Biochemist: The target is a Fido domain-containing protein from the Terrabacteria group.

Target sequence: MPPMPIEQMIKDDLDKILNLNIDVIDVTIELLLYVMKKQLFLDGNKRTAVIIANHYLISHGGGIIVVPAELVSEYKKLLILYYEDRSDDIKLFLKNKCWINV

Starting nanobody: QVKLEESGGGSVQTGGSLRLTCAASGRTLSGLSMGWFRQAPGKEREFVSGISWSGSYTGYADSVKGRFTISRDNAKNTVDLQMNSLKPEDTAIYYCAANRYFANVYQGDDYDYWGQGTQVTVSS

In silico complex, binder last:
Amino acid sequence: MPPMPIEQMIKDDLDKILNLNIDVIDVTIELLLYVMKKQLFLDGNKRTAVIIANHYLISHGGGIIVVPAELVSEYKKLLILYYEDRSDDIKLFLKNKCWINV
Amino acid sequence: QVKLEESGGGSVQTGGSLRLTCAASGRTLSGLSMGWFRQAPGKEREFVSGISWSGSYTGYADSVKGRFTISRDNAKNTVDLQMNSLKPEDTAIYYCAANRYFANVYQGDDYDYWGQGTQVTVSS
Repeated sequence: MPPMPIEQMIKDDLDKILNLNIDVIDVTIELLLYVMKKQLFLDGNKRTAVIIANHYLISHGGGIIVVPAELVSEYKKLLILYYEDRSDDIKLFLKNKCWINV
Repeated sequence: QVKLEESGGGSVQTGGSLRLTCAASGRTLSGLSMGWFRQAPGKEREFVSGISWSGSYTGYADSVKGRFTISRDNAKNTVDLQMNSLKPEDTAIYYCAANRYFANVYQGDDYDYWGQGTQVTVSS
């Protein structure tokens, strides 16, 4: 049997993420990082991932994720480590330092 | 990459308590969902308890609810399972597991890293 098409794998993964039985902020962080790492969009993938994740979070009354200007350098470092499969510390960084729950 | 090692197993009487610890090395547990599974002789491995990467969600198998408590300590790089009111049916090899992606704590197939297991024996 040929391997599942990449498009179908993405659809299956997104469905799994969106149906996690966890806090909406945690789902949002998983969604954000998934879209960023899989490069689902050609141009502006990182901006698009943030827009999609925040749309999801806001629509569920969960606030917003915003990286403070003074923490952008740390965010970029942690994101590189996440892409390289060396650390998942970015998840708690986003939740603890970048989440504004209004 | 992450190596998981369980400790705290042993023999105890019915009604007794044990505390299992899963210690990680090679990388931090920060950002990983963690679970405990168990396997009795001749049976399939089954979910016992899990905790999301943030610690905001915990899950338990029905057979252990109210008796077992999962907790995590990212500073110590550990996950613990406090087992109270133990029964002979709790006798099994207990495995710690970690999931890097997706915070679903219940699904054994989602866990990428597994420890070697620690024996828990509950006598009458």

Every structure and outcome here is computed, not measured.

Numbering each chain sequentially, what comes of giving the nanobody phenylalanine in place of Leu32 and valine in place of Ala103?

Structural biologist: A predicted gain. Leu32 in CDR1 rested against the target's Asp88, while phenylalanine finds no stable partner. In CDR3, Ala103 lay against the target's Ile22, and valine only grazes Leu20. The binder's Thr28 also loses its hydrogen bond to the target's Asp89, so contacts don't explain the result. This mutant becomes the incumbent, the design to beat.

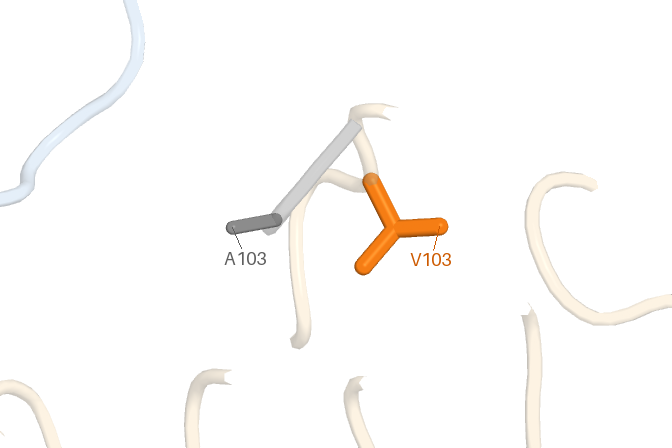
Valine in place of Ala103, with the old binder overlaid on the new pose; close-ups show old side chains gray, new ones orange and target residues blue, though none is near enough here. In every panel, a dashed line is a polar contact in that particular model; some don't hold up in repeat predictions, and the text doesn't count them.

Biochemist: What about isoleucine in place of Ser52, glycine in place of Asn99 and serine in place of Asn104?

Structural biologist: The combination is computed to be favorable and is carried forward. Ser52 in CDR2 hardly reached the target's Ile22; isoleucine packs against both Ile22 and Asp26, plausibly filling space. Positions 99 and 104 make little contact before or after. The binder's Tyr101 gains a hydrogen bond to the target's Asp85, and Phe102 a backbone one to Glu30, while Tyr57 releases Asn21. No mutation can be credited alone.

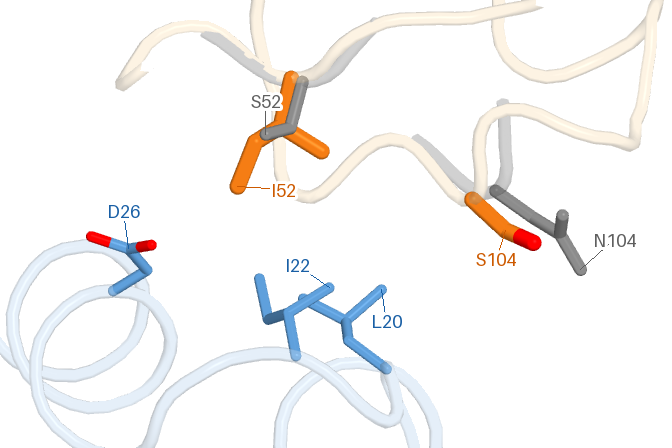
Isoleucine in place of Ser52 and serine in place of Asn104, with target Leu20, Ile22 and Asp26.

Biochemist: And serine in place of Ile52, with aspartate in place of Tyr101?

Structural biologist: The prediction is essentially unchanged, so the incumbent stays. Serine gives up the isoleucine's packing. Tyr101 hydrogen-bonded to the target's Lys37 and Asp85; aspartate forms a salt bridge with Lys37 and a hydrogen bond to Tyr82, but sits near the like-charged Asp88. These effects may cancel.

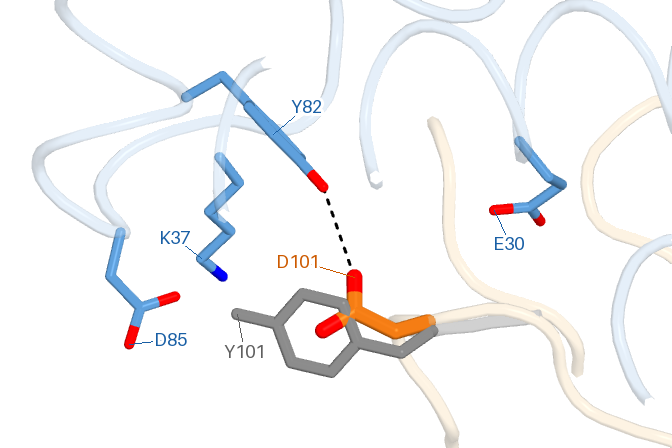
Aspartate in place of Tyr101, with target Glu30, Lys37, Tyr82 and Asp85.

Biochemist: Suppose we put glycine in place of Ser30, phenylalanine in place of Trp53 and arginine in place of Tyr101.

Structural biologist: That brings a large predicted loss, with no reliable docking. Ser30 hydrogen-bonded to the target's Asp89. Trp53 lay against the target's Asp26, Ile29, Lys91, Leu92 and Lys95 and hydrogen-bonded to Glu30; phenylalanine is smaller and lacks that donor. Arginine might also repel the target's Lys37.

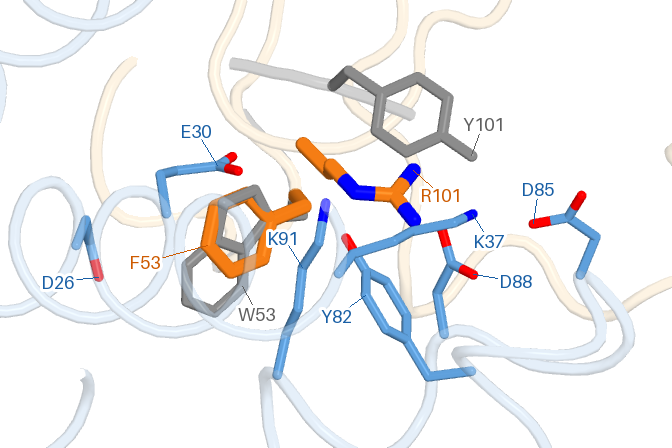
Phenylalanine in place of Trp53 and arginine in place of Tyr101, overlaid on the incumbent's pose, with target Asp26, Glu30, Lys37 and Asp85.

Biochemist: How does arginine in place of Ser30 fare, alongside aspartate in place of Ser104?

Structural biologist: The pair is computed to be strongly unfavorable, and its placement is uncertain. Arginine could in principle pair with the target's Asp89, but may be too long for serine's spot. Ser104 only brushed the target's Lys16 and Leu20, so aspartate's part is unclear.

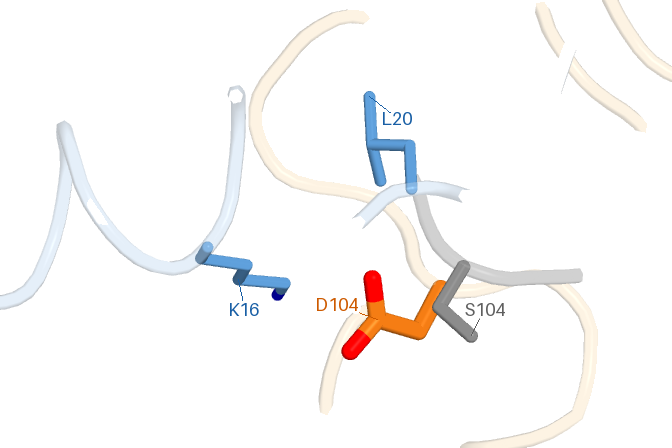
Aspartate in place of Ser104, overlaid on the incumbent's pose, with target Lys16 and Leu20.

Biochemist: What happens with proline in place of Val103 and asparagine in place of Asp110?

Structural biologist: A large loss is predicted. Proline adds packing against the target's Leu20 and Glu30, but the binder's Phe102 loses its hold on Glu30, and Tyr101 its bond to Asp85. Asp110's salt bridge to the target's Lys16 also goes, with no steady replacement. Proline's rigid backbone may distort CDR3.

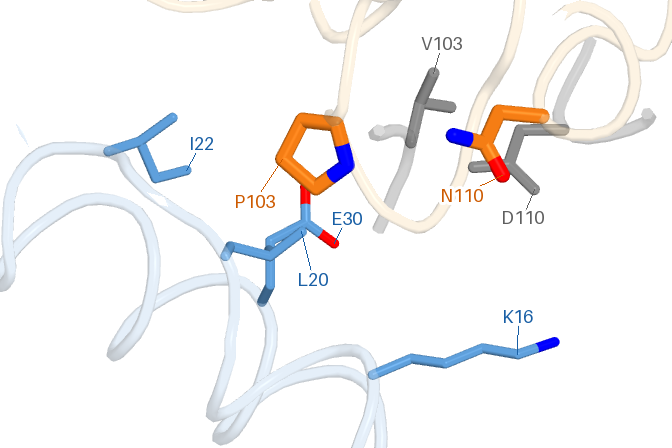
Proline in place of Val103 and asparagine in place of Asp110, with target Lys16, Leu20, Ile22 and Glu30.

Biochemist: Take glutamate in place of Ser30 and methionine in place of Phe32.

Structural biologist: This mutant is computed to be very unfavorable. Glutamate reaches the target's Leu92, but trades serine's hydrogen bond for a negative charge beside Asp89. Methionine, like phenylalanine, at most skims the target's Asp88, so repulsion seems the likelier cause.

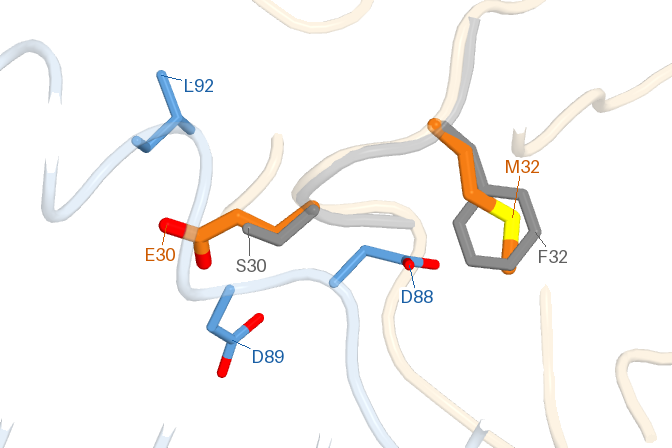
Glutamate in place of Ser30 and methionine in place of Phe32, with target Asp88, Asp89 and Leu92.

Biochemist: What of lysine in place of Arg27, isoleucine in place of Arg100 and tyrosine in place of Phe102?

Structural biologist: They give a large predicted loss and no trustworthy complex. Both arginines engaged an acidic target loop: Arg27 formed a salt bridge with Asp88, and Arg100 with Asp85 and Asp88. Lysine keeps the charge in a different shape, while isoleucine removes it. Phe102 nestled among the target's Asp13, Lys16, Ile17, Glu30 and Tyr34; tyrosine's effect can't be separated here.

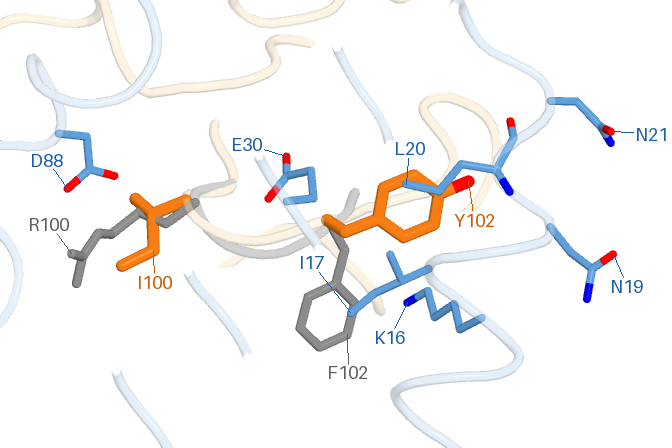
Tyrosine in place of Phe102 and isoleucine in place of Arg100, overlaid on the incumbent's pose, with target Lys16, Ile17, Glu30 and Asp88.

Biochemist: And tryptophan in place of Tyr57, serine in place of Arg100 and isoleucine in place of Tyr101?

Structural biologist: The predicted loss is severe, leaving the binding mode unresolved. Serine cannot supply Arg100's salt bridges, nor isoleucine Tyr101's side-chain hydrogen bonding, so CDR3 probably loses much of its polar grip. Tyr57 leaned on the target's Ile22, where tryptophan may be too bulky.

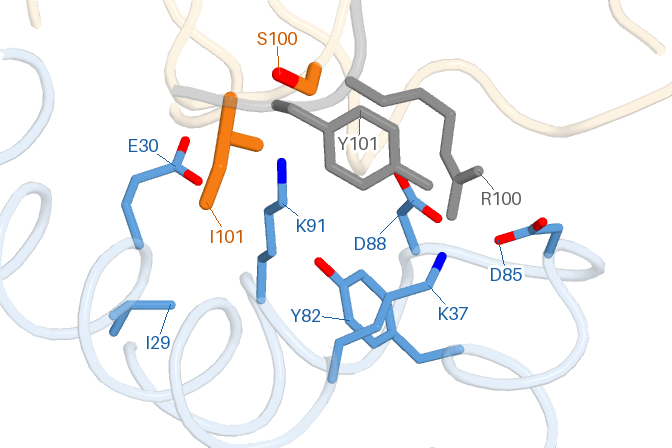
Serine in place of Arg100 and isoleucine in place of Tyr101, overlaid on the incumbent's pose, with target Lys37, Asp85 and Asp88.

Biochemist: How about asparagine in place of Ser30, alanine in place of Ser56 and valine in place of Arg100?

Structural biologist: Together they are computed to be highly unfavorable, without a dependable pose. Alanine lacks the hydroxyl Ser56 offered the target's Asp26, and valine brings no charge to the acidic loop. Asparagine can hydrogen-bond, but perhaps not with serine's geometry.

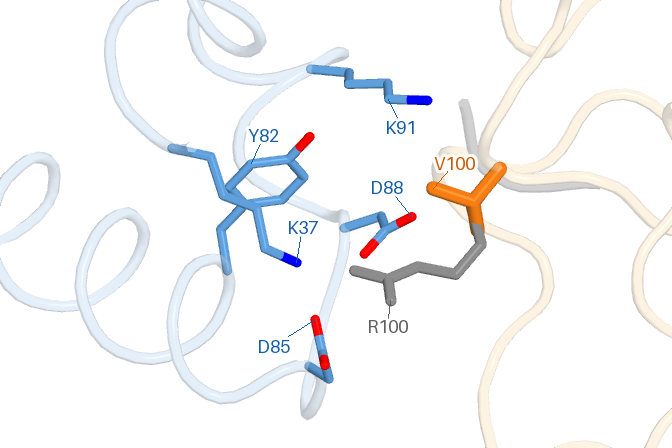
Valine in place of Arg100, overlaid on the incumbent's pose, with target Lys37, Asp85, Asp88 and Lys91.

Biochemist: What follows from threonine in place of Arg27 and phenylalanine in place of Tyr57?

Structural biologist: A large predicted loss. Besides bridging to the target's Asp88, Arg27 lay along Arg86 and hydrogen-bonded to the backbone of Asp85; the short, neutral threonine keeps none of this. Phenylalanine also fails to hold Tyr57's contact with the target's Ile22, so either could be responsible.

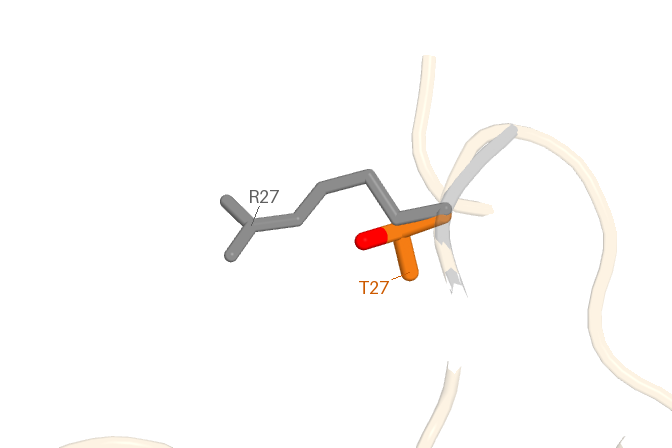
Threonine in place of Arg27, with the old binder overlaid on the new pose and no target residue near enough to draw.

Biochemist: Consider tyrosine in place of Phe102 with asparagine in place of Asp110.

Structural biologist: This is a predicted gain, and the mutant becomes the incumbent. Tyrosine keeps phenylalanine's packing and backbone bond, and adds a hydrogen bond to the target's Asp13, as suits a hydroxyl at a pocket's polar rim. Asparagine exchanges the salt bridge to the target's Lys16 for a hydrogen bond. Both mutations appeared in earlier losses, which suggests their companions there were the problem.

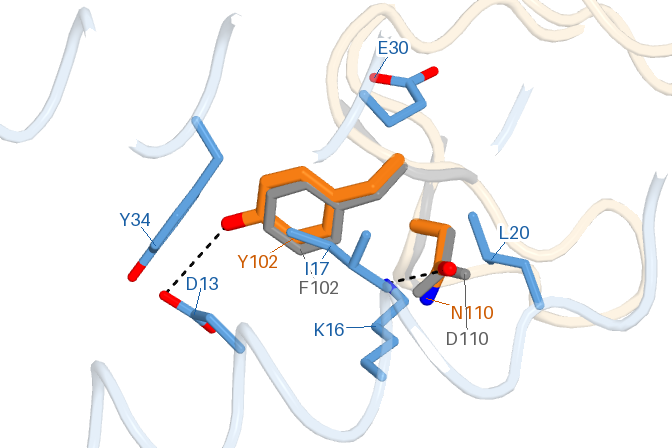
Tyrosine in place of Phe102 and asparagine in place of Asp110, with target Asp13, Lys16, Ile17, Glu30 and Tyr34.

Biochemist: What about valine in place of Tyr57 and phenylalanine in place of Tyr101?

Structural biologist: That is computed to be strongly unfavorable, with no clear docking. Phenylalanine lacks the hydroxyl for bonding to the target's Lys37 and Asp85, and valine may not reach Ile22. The earlier tolerance of aspartate at 101 fits a need for a hydrogen-bond acceptor near Lys37.

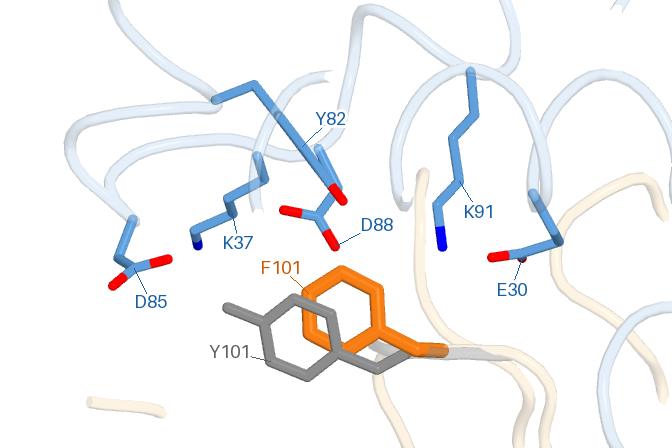
Phenylalanine in place of Tyr101, with target Lys37, Tyr82, Asp85 and Asp88.

Biochemist: And asparagine in place of Ser54, tyrosine in place of Ser56 and arginine in place of Tyr57?

Structural biologist: The result is a large predicted loss and an uncertain complex. Both serines hydrogen-bonded to the target's Asp26, and Ser54 also touched Lys95. Larger residues may crowd that spot, while arginine puts a charge where a ring met the target's nonpolar Ile22.

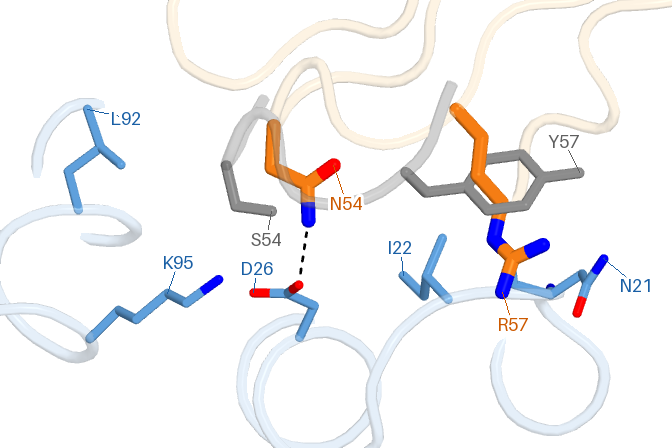
Arginine in place of Tyr57 and asparagine in place of Ser54, with target Ile22, Asp26 and Lys95.

Biochemist: Suppose we have asparagine in place of Gly31 and glycine in place of Ser56.

Structural biologist: A heavy loss is predicted, and no convincing pose emerges. Gly31 hydrogen-bonded through its backbone to the target's Lys91, a close approach that a side chain might obstruct. Glycine at 56 also removes a hydroxyl partner for the target's Asp26.

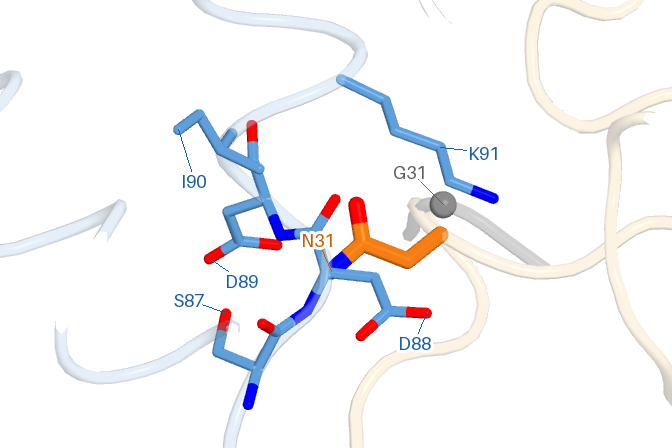
Asparagine in place of Gly31, overlaid on the incumbent's pose, with target Asp88, Asp89 and Lys91.

Biochemist: How do phenylalanine in place of Gly31, phenylalanine in place of Tyr57 and serine in place of Arg100 fare?

Structural biologist: They are computed to be very unfavorable, with no settled placement. A ring at 31 may collide with the target near Lys91, but the other mutations both featured in earlier losses, and removing Arg100's salt bridges might suffice.

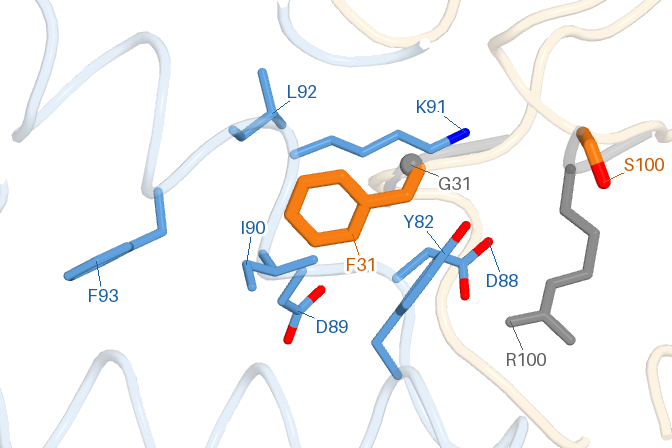
Serine in place of Arg100 and phenylalanine in place of Gly31, overlaid on the incumbent's pose, with target Asp88, Asp89 and Lys91.

Biochemist: And alanine in place of Gly31 with phenylalanine in place of Tyr102?

Structural biologist: A large predicted loss, without a credible pose. Phenylalanine cannot make tyrosine's hydrogen bond to the target's Asp13, yet earlier incumbents docked with it. That suggests even a methyl group at 31 is too much, though alanine is never tested alone.

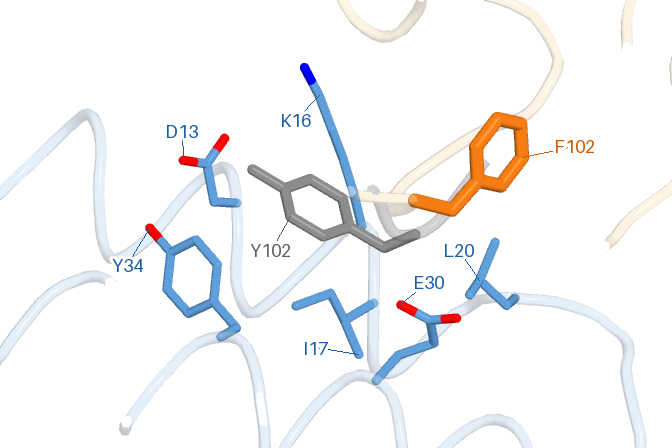
Phenylalanine in place of Tyr102, with target Asp13, Lys16, Ile17, Glu30 and Tyr34.

Biochemist: Which design comes out best?

Structural biologist: The incumbent carrying Phe32, Ile52, Gly99, Tyr102, Val103, Ser104 and Asn110. It is a large predicted gain over the start, with a confidently modelled interface.

Final sequence: QVKLEESGGGSVQTGGSLRLTCAASGRTLSGFSMGWFRQAPGKEREFVSGIIWSGSYTGYADSVKGRFTISRDNAKNTVDLQMNSLKPEDTAIYYCAAGRYYVSVYQGDNYDYWGQGTQVTVSS

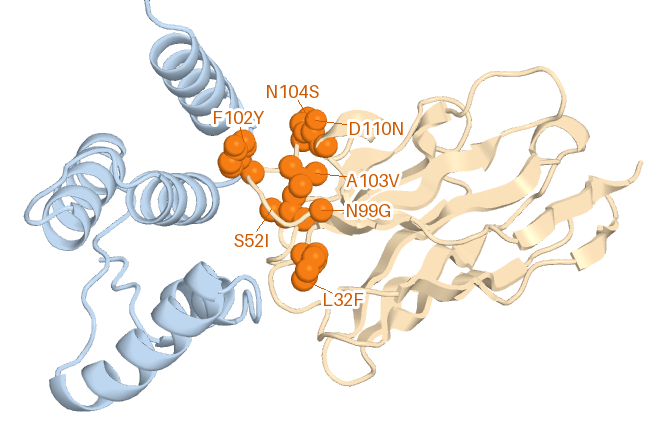
The final complex, target pale blue and binder pale orange, with side chains that differ from the start as orange spheres.

Biochemist: What does this target want from a binder?

Structural biologist: The predictions favor arginines at binder positions 27 and 100 facing the target's Asp85 and Asp88, serine at 30 for Asp89, and glycine at 31 beside Lys91. In CDR2, they favor Trp53 as a broad anchor, Ile52 and Tyr57 against the target's Ile22, and serines at 54 and 56 for Asp26. In CDR3, they favor a hydrogen-bond acceptor at 101 for the target's Lys37, and tyrosine at 102 reaching Asp13, paired with Asn110 for Lys16.

They argue against removing those arginines or hydroxyls, adding bulk at 31, placing an acid at 30, or putting proline at 103. Since the mutations come in groups, each single-position preference remains an inference.